Shaping a minibinder for a DUF523 domain-containing protein

This site asks a binder to cover exposed tryptophan and leucine side chains on a helix while also accommodating the amides and charged groups around them. Burying the hydrophobic surface is favorable, but polar groups stripped of water need new partners. The target is a DUF523 domain-containing protein from Enterobacterales, and the binder is a 70-residue miniprotein with three helices. Every structure and binding outcome here is a prediction, with no affinity measurement behind it.

Target sequence: MKDKILVSACLMGFQVRYNGSHKAQLANALSRWQSEGRLVTHCPELAAGLPIPRLPAEILDAQGADVMRNRAQIVESDGQDVTAHYQLAAWQALKAAQEEGCTAALLTDGSPTCGSQFIYDGTFKGQRKPGAGVAAALLREYGITVFSEQQLPQLLAWMKQRESDDDSM

Starting binder: HPPRRISDDEIARHVARRMRQRPQRRRLVREFRRRYLARGYSLADIDENIEDSEDDEPLIRVIILVFLNQ

Folding the sequences together gives this model.
């Protein structure tokens, strides 16, 4: 069975807007993997039934792993507690990855769901901190390797190494 | 720790435990109704008092049927 990649839906949308550059390399890789049947496209927030449009949300003074352990909150910019909806989104992302046999994920960075290198700090002032959102943290806990869109070279290298290992069998 | 598959029941119980606050339950049920109608299911399949229930089991069933059985 070939390795599959869980991909956030907004990254799939970016590929139609690219024209030459390293962003074109991302679009080319996504197209190739899609033609090979290796992509599982997922939008965690839509899968959890969050409204559209929705207010921005940030994790309050904590990390996605803390949220998944019920030690922290996610709030919308109007102060509404949306923690449970985002927890459901994280669980649905894990369920989709496991059901489809995904070994890796390629997620948009910065969101309280998918952020894998950074998240916002809960002040709603555009301040970033190192950390992970609820889905990225949960996927990692269950052994799925998570990459952001800034880590395309690392994902490409990771995929090539796994293909070489499989061919030696 | 080798990863294990998470079951629908485990997921639904985690989420339902967090959603004991009535505003969160009302939002989930409202979004559930919208998705249910969009999929063509009859409202007769829904427990009418789920928003006000003190028992988590009706909410657990909704989460499984609507959000996890996709």

At the start, binder helix 1 lays I11 and H14 against target W91 and V15 against target L88, while its D8 forms a salt bridge with target K95. The binder's N-terminal loop hydrogen bonds to target Q98, helix 2 reaches target A47, G49 and H85, and helix 3 ends against target Q92 and K95. Mutations always refer to the binder, and each design is made from and compared with the best design so far.

Design 1 combines M19V, R34H, F67Y and L68P, and predicted binding is reduced. No reliable pose emerges. Originally, binder M19 rests on target A84 and H85, and the backbones of binder F67 and L68 hydrogen bond to target Q92 and K95. Proline could distort that end of helix 3, though its effect cannot be separated from the others.

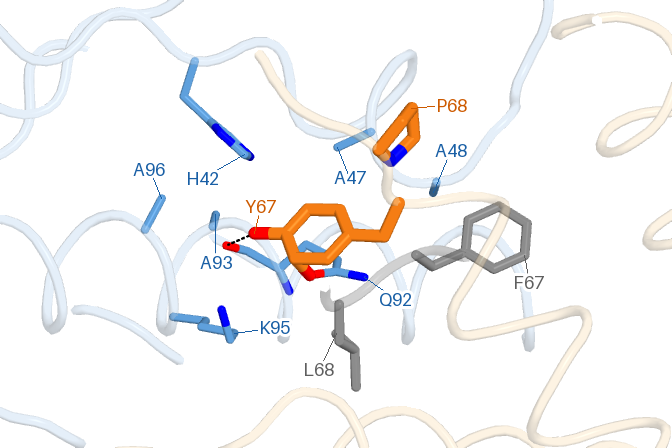
F67Y and L68P near target A48, Q92 and K95, with old side chains in gray, new ones in orange and target residues in blue. Each close-up shows one of several predicted models, with close polar atoms joined by dashes; the text follows the consensus of the predictions, so the two can differ.

Design 2, with P3R and H14R, is a better predicted binder. Position 3 gives up its packing on target Y142, while R14 lies against target W91 as the histidine did. Arginine can stack its positive charge on an indole ring, which may be the benefit, but neither mutation is tested alone. Both carry forward.

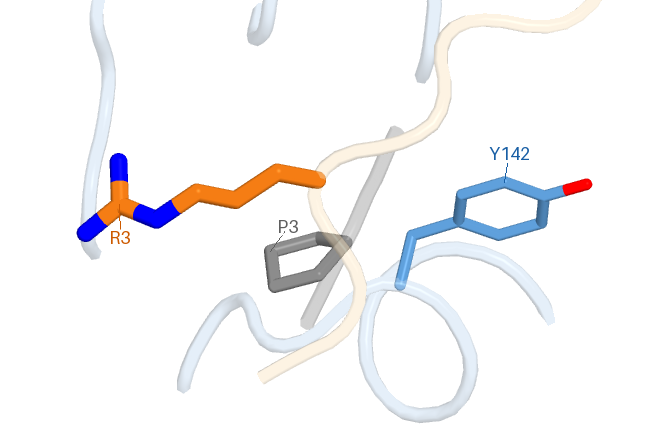
P3R beside target Y142.

Design 3 introduces Q24D and I63A, and predicted binding is sharply reduced. Binder Q24, in a loop, had hydrogen bonded to the backbone of target D81, and I63 in helix 3 had grazed target L88. The variant cannot be placed with confidence. Aspartate may be repelled by target D81, and alanine may loosen the binder's own packing.

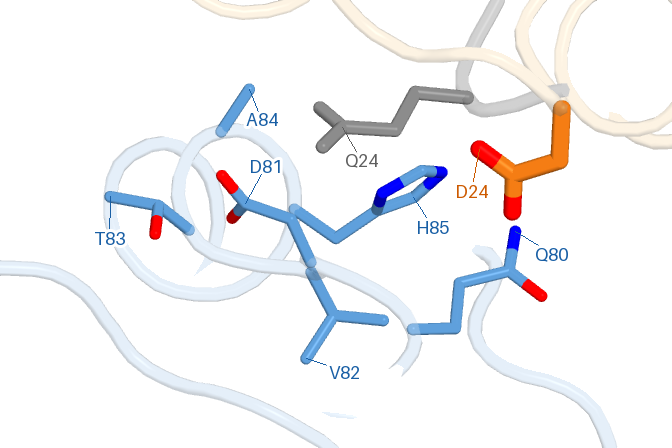
Q24D overlaid on the earlier pose, near target Q80, D81 and H85.

With D8Q and Q21R, design 4 is a poorer predicted binder. Binder Q8 still leans on target K95 but cannot form the salt bridge, and position 21 loses its faint contact with target D81. Losing the charge pair is a plausible cost, apparently not repaid by a new hydrogen bond from binder R4 to target Y142.

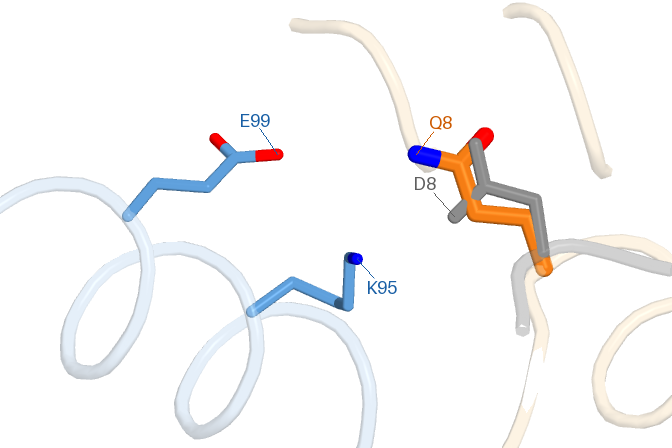
D8Q with target K95 and E99.

Design 5 makes R14Q and E31D, which reduce predicted binding and leave the pose uncertain. Glutamine removes the positive charge lying against target W91, and aspartate shortens the helix 2 side chain that reached target G49. Either could be responsible.

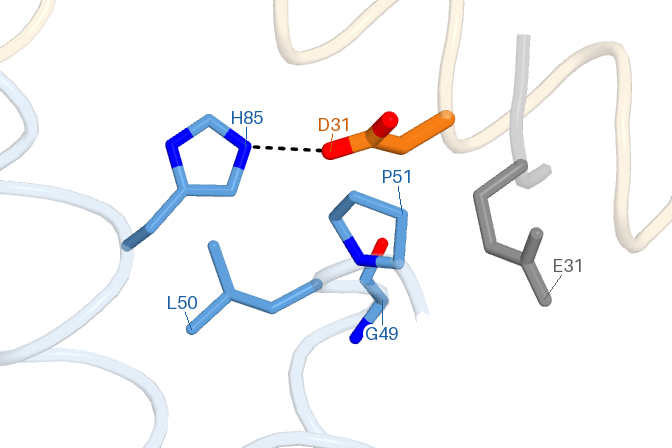
E31D near target G49, P51 and H85.

Design 6 is F67N alone, and predicted binding falls. The helix 3 phenylalanine had nestled against target A48, G49 and L88. There is no dependable model of the new contacts, but a small polar amide is probably a poor substitute on that nonpolar patch.

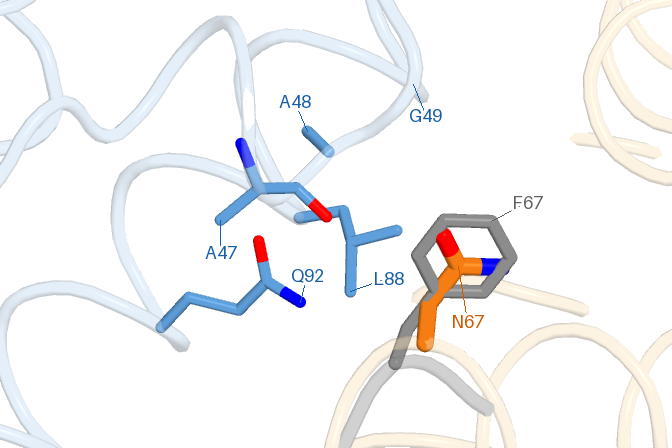
F67N among target A48, G49, L88 and Q92.

Design 7 carries V15Y, Q21K, L28W and L68S and is a much poorer predicted binder, with no settled pose. Binder V15 and, more loosely, L28 both touched target L88, so large rings at these positions may crowd each other. Serine also removes the leucine that rested on target K95.

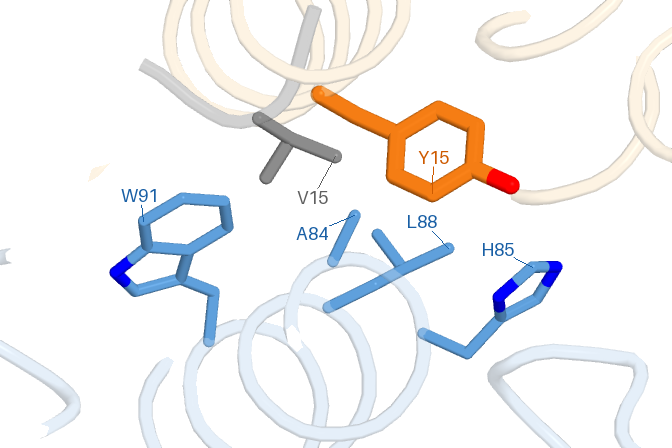
V15Y facing target A84, L88 and W91.

In design 8, V15M improves predicted binding. Valine reached only target L88, whereas methionine extends from helix 1 across target Q87, L88 and W91. Its long, flexible side chain probably follows this surface more closely. The pose shifts too, bringing binder I6 onto target Y142 and moving binder R18 off target T83 and A84. M15 is kept.

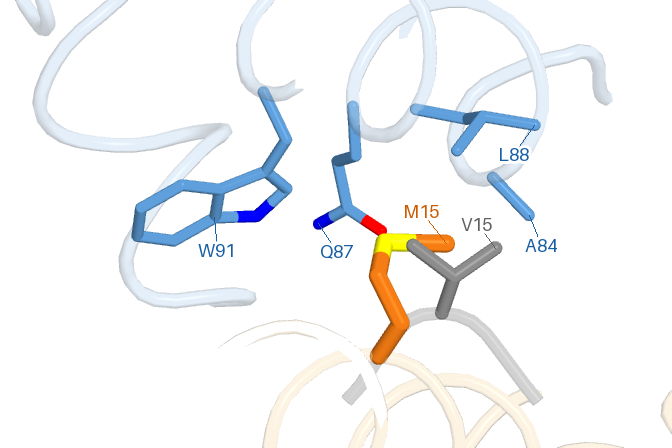
V15M with target Q87, L88 and W91.

Design 9 pairs D8E with E31R, and predicted binding drops steeply. Binder E8 loses the salt bridge to target K95 and sits near the like charge of target E99, suggesting that the extra methylene misplaces the carboxylate. Binder R31 trades a hydrogen bond to target H85 for bonds to target Q80 and the D81 backbone, while binder R27 loses its contacts there. The arginines may be competing.

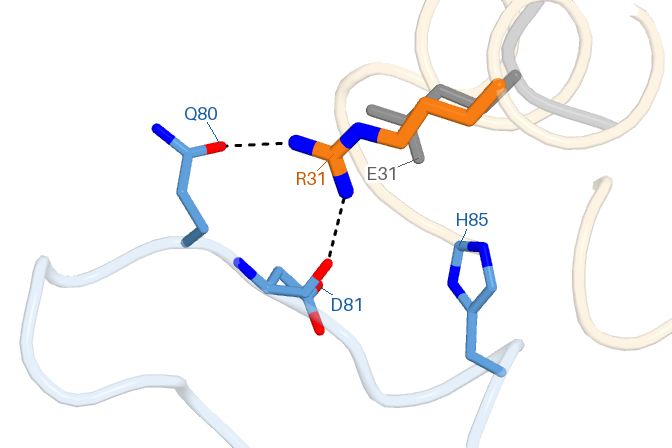
E31R near target Q80, D81 and H85.

R18L makes design 10 a poorer predicted binder. This helix 1 position keeps its contacts with target N70 and adds packing on target Q87, but loses its hydrogen bond to the backbone of target M68. Neighboring binder M19 also leaves target A84. Perhaps the short, branched leucine does not pack well enough to offset these losses.

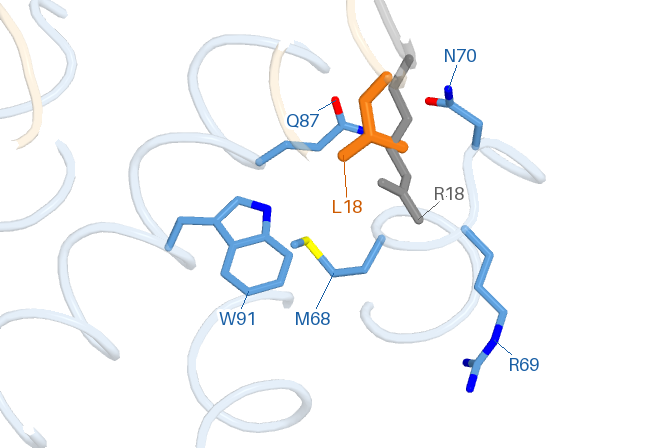
R18L beside target M68, N70 and Q87.

Design 11 brings together R5H, M15V, R35V and N69F, greatly reducing predicted binding. Its placement is unresolved. Reverting M15 undoes an established gain, and valine at 35 cannot make the side-chain hydrogen bond that arginine offered the backbone of target A48. Replacing binder R5, which engaged target Q98, may add to the cost.

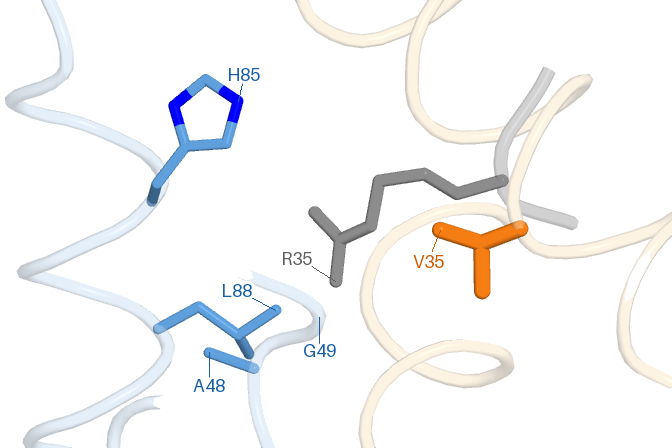
R35V superimposed on the earlier pose, near target A48, G49 and H85.

Design 12, R3K with I11Y, is a far poorer predicted binder and yields no trustworthy pose. Binder R3 had no persistent contact, whereas I11 sat directly on target W91. That makes the bulky tyrosine the likelier cause, although the pairing leaves this unproven.

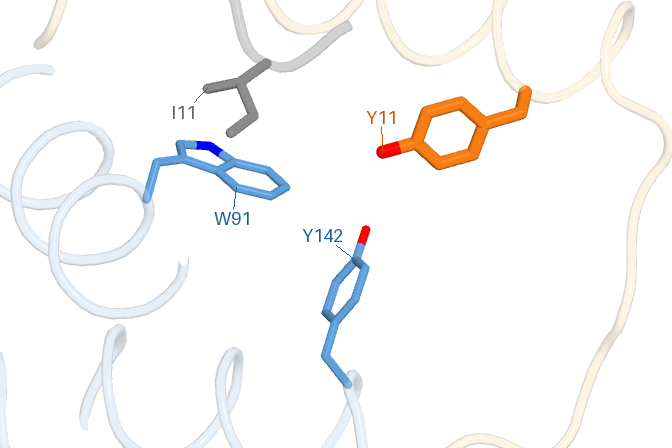
I11Y placed on the earlier pose, with target W91 and Y142.

Design 13 makes R18M and Q24N, and predicted binding is improved. Binder M18 keeps the backbone hydrogen bond to target N70 and lies along target N70, Q87 and W91, while binder N24 only brushes target D81. Methionine reaches the tryptophan that leucine missed, which may explain the difference, though N24 could contribute. Both mutations enter the best design so far.

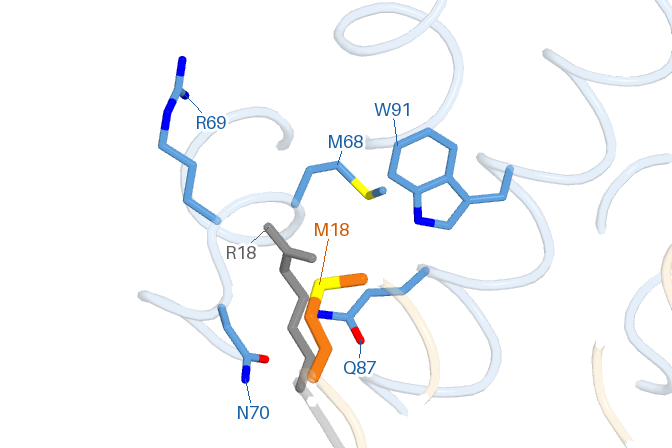
R18M with target N70, Q87 and W91.

With R4Y and L68Q in design 14, predicted binding is strongly reduced. Binder position 4 stays on target Y142 and gains a backbone hydrogen bond to target Q98, but forfeits its salt bridge with target E141. In helix 3, position 68 lets go of target K95, and binder F67 gains packing but loses its backbone bond to target Q92. Losses at either end of the binder could account for the result.

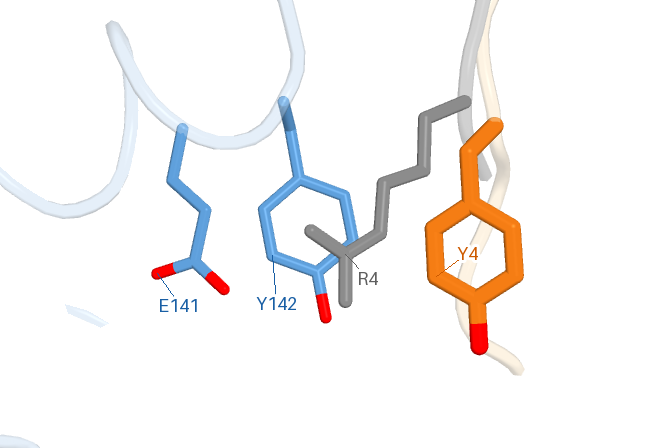
R4Y beside target E141 and Y142.

Design 15 contains I11M and E31S and leaves predicted binding essentially unchanged. Binder M11 adds target L94 and K95 to its W91 contact, while binder S31 loses the hydrogen bond to target H85. A gain and a loss may cancel, or both may be minor. Neither mutation is retained.

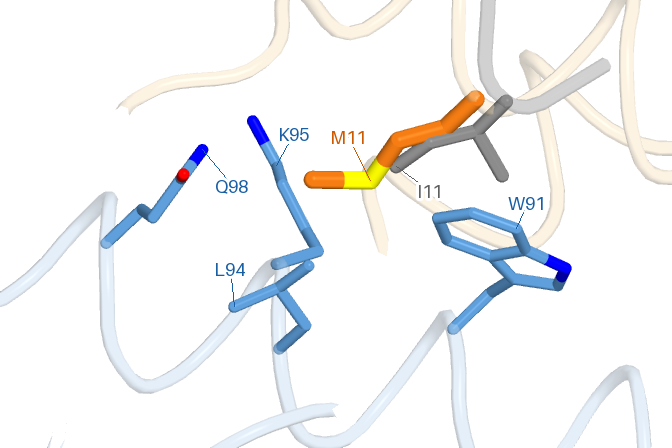
I11M near target W91, L94 and K95.

Design 16 combines M18F, M19Y, R22N and F67L and is a much poorer predicted binder. No clear pose is available. Binder R22, in the loop after helix 1, had formed a salt bridge with target D81 and a hydrogen bond to target N70. Losing its charge and reach is one possible cause, but the other mutations prevent a firm assignment.

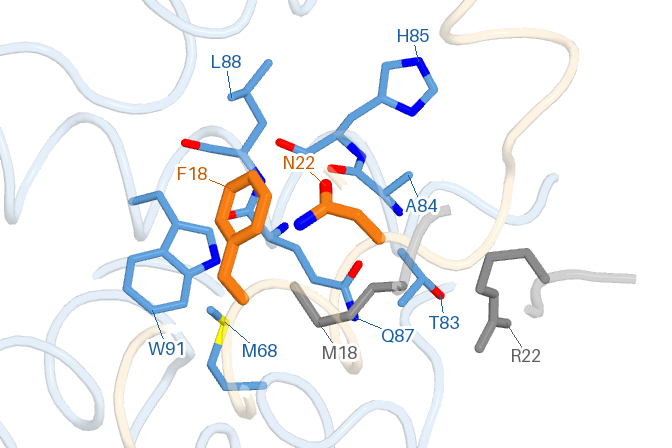
M18F and R22N overlaid on the earlier pose, near target T83, Q87 and W91.

After E54D in design 17, predicted binding is about the same. Neither acid makes a lasting target contact from this loop, so a neutral result is reasonable. E54 stays.

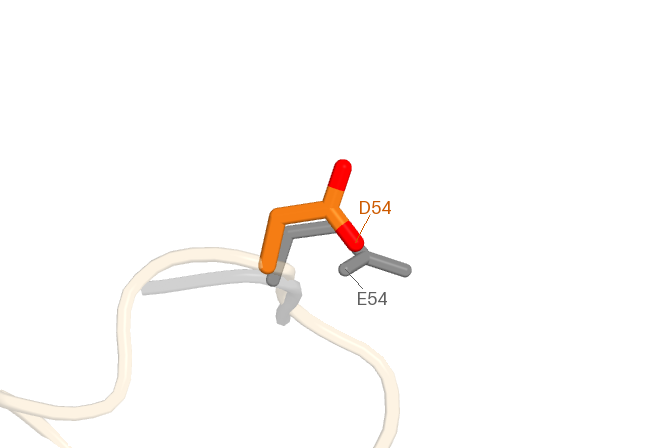
E54D, with no target residue close enough to draw.

Design 18 has R3P, Q21R, R22N and E31R, and predicted binding is greatly reduced. Binder position 21 loses its hydrogen bond to target N70, position 22 its salt bridge with target D81, and position 31 its hydrogen bond to target H85. Position 3 had only glancing contacts to lose. The combined erosion of polar pairings is the likely explanation.

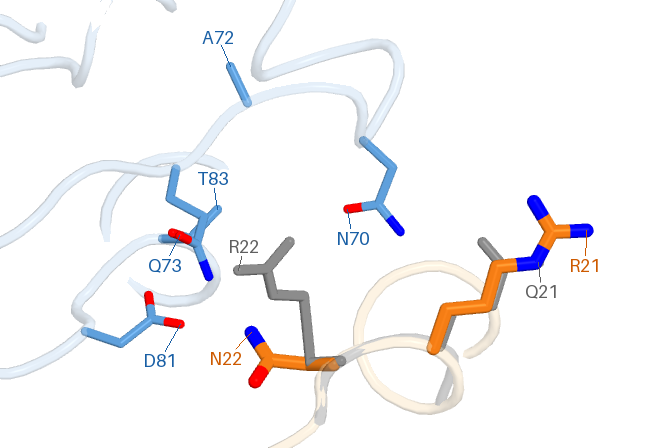
R22N and Q21R near target N70, D81 and T83.

Design 19 introduces M18F, R25S, R27E and R33K and is a better predicted binder. Binder F18 packs against target R69 and N70, leaving target Q87 and W91 but keeping its backbone hydrogen bond. The new helix 2 residues make no sustained target contact, and position 27 loses its bond to the target D81 backbone. Elsewhere, binder R4 regains its backbone bond to target Q98 and binder F67 settles on target L88. The ring may help, as may easing charge repulsion within arginine-rich helix 2. All four mutations are kept.

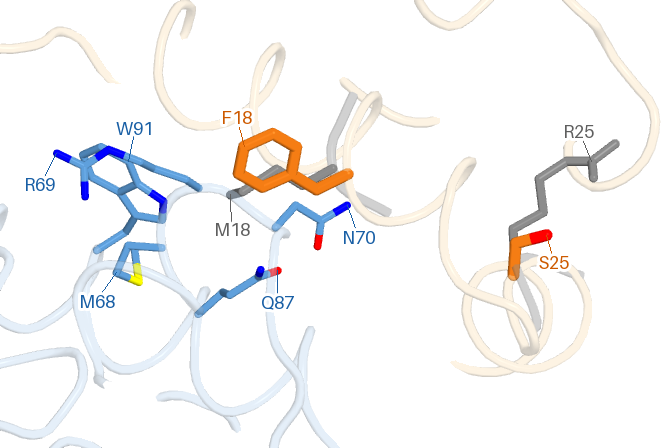
M18F and R25S, with target R69, N70, Q87 and W91.

Design 19 is the overall best, a far better predicted binder than the start, with a confidently modelled interface. Its net mutations are P3R, H14R, V15M, R18F, Q24N, R25S, R27E and R33K.

Final binder: HPRRRISDDEIARRMARFMRQRPNSRELVREFKRRYLARGYSLADIDENIEDSEDDEPLIRVIILVFLNQ

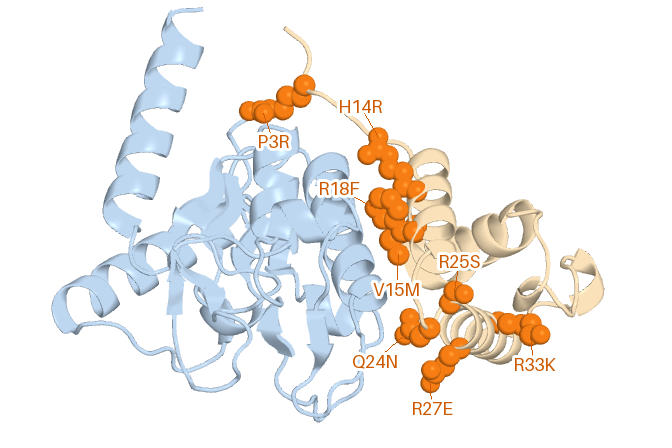
The final complex, with the target in pale blue, the binder in pale orange and side chains that differ from the start as orange spheres.

The predictions favor a binder that covers target W91 and L88 with well-fitted, mostly nonpolar side chains. Binder I6, I11 and R14 gather at the tryptophan, F32 and F67 meet the leucine, and M15 spans both. Single mutations give the clearest evidence, favoring methionine over valine at 15 and phenylalanine over asparagine at 67. At binder position 18, beside target N70, methionine and phenylalanine both appear in improved combinations, whereas leucine alone reduces predicted binding.

Around that center, the models favor matched polar partners: binder R4 with target E141, binder D8 with target K95, binder R22 with target D81, and binder Q21 with target N70. Binder E31 hydrogen bonds to target H85, binder R35 to the target backbone at G49, and binder L68 adds nonpolar contact with target K95. The predictions disfavor designs with tyrosine at binder 11 or 15, aspartate at 24, arginine at 31, proline or polar residues at 68, or broken salt bridges. Those warnings all come from combined mutations, so each is less certain than the single-mutation results.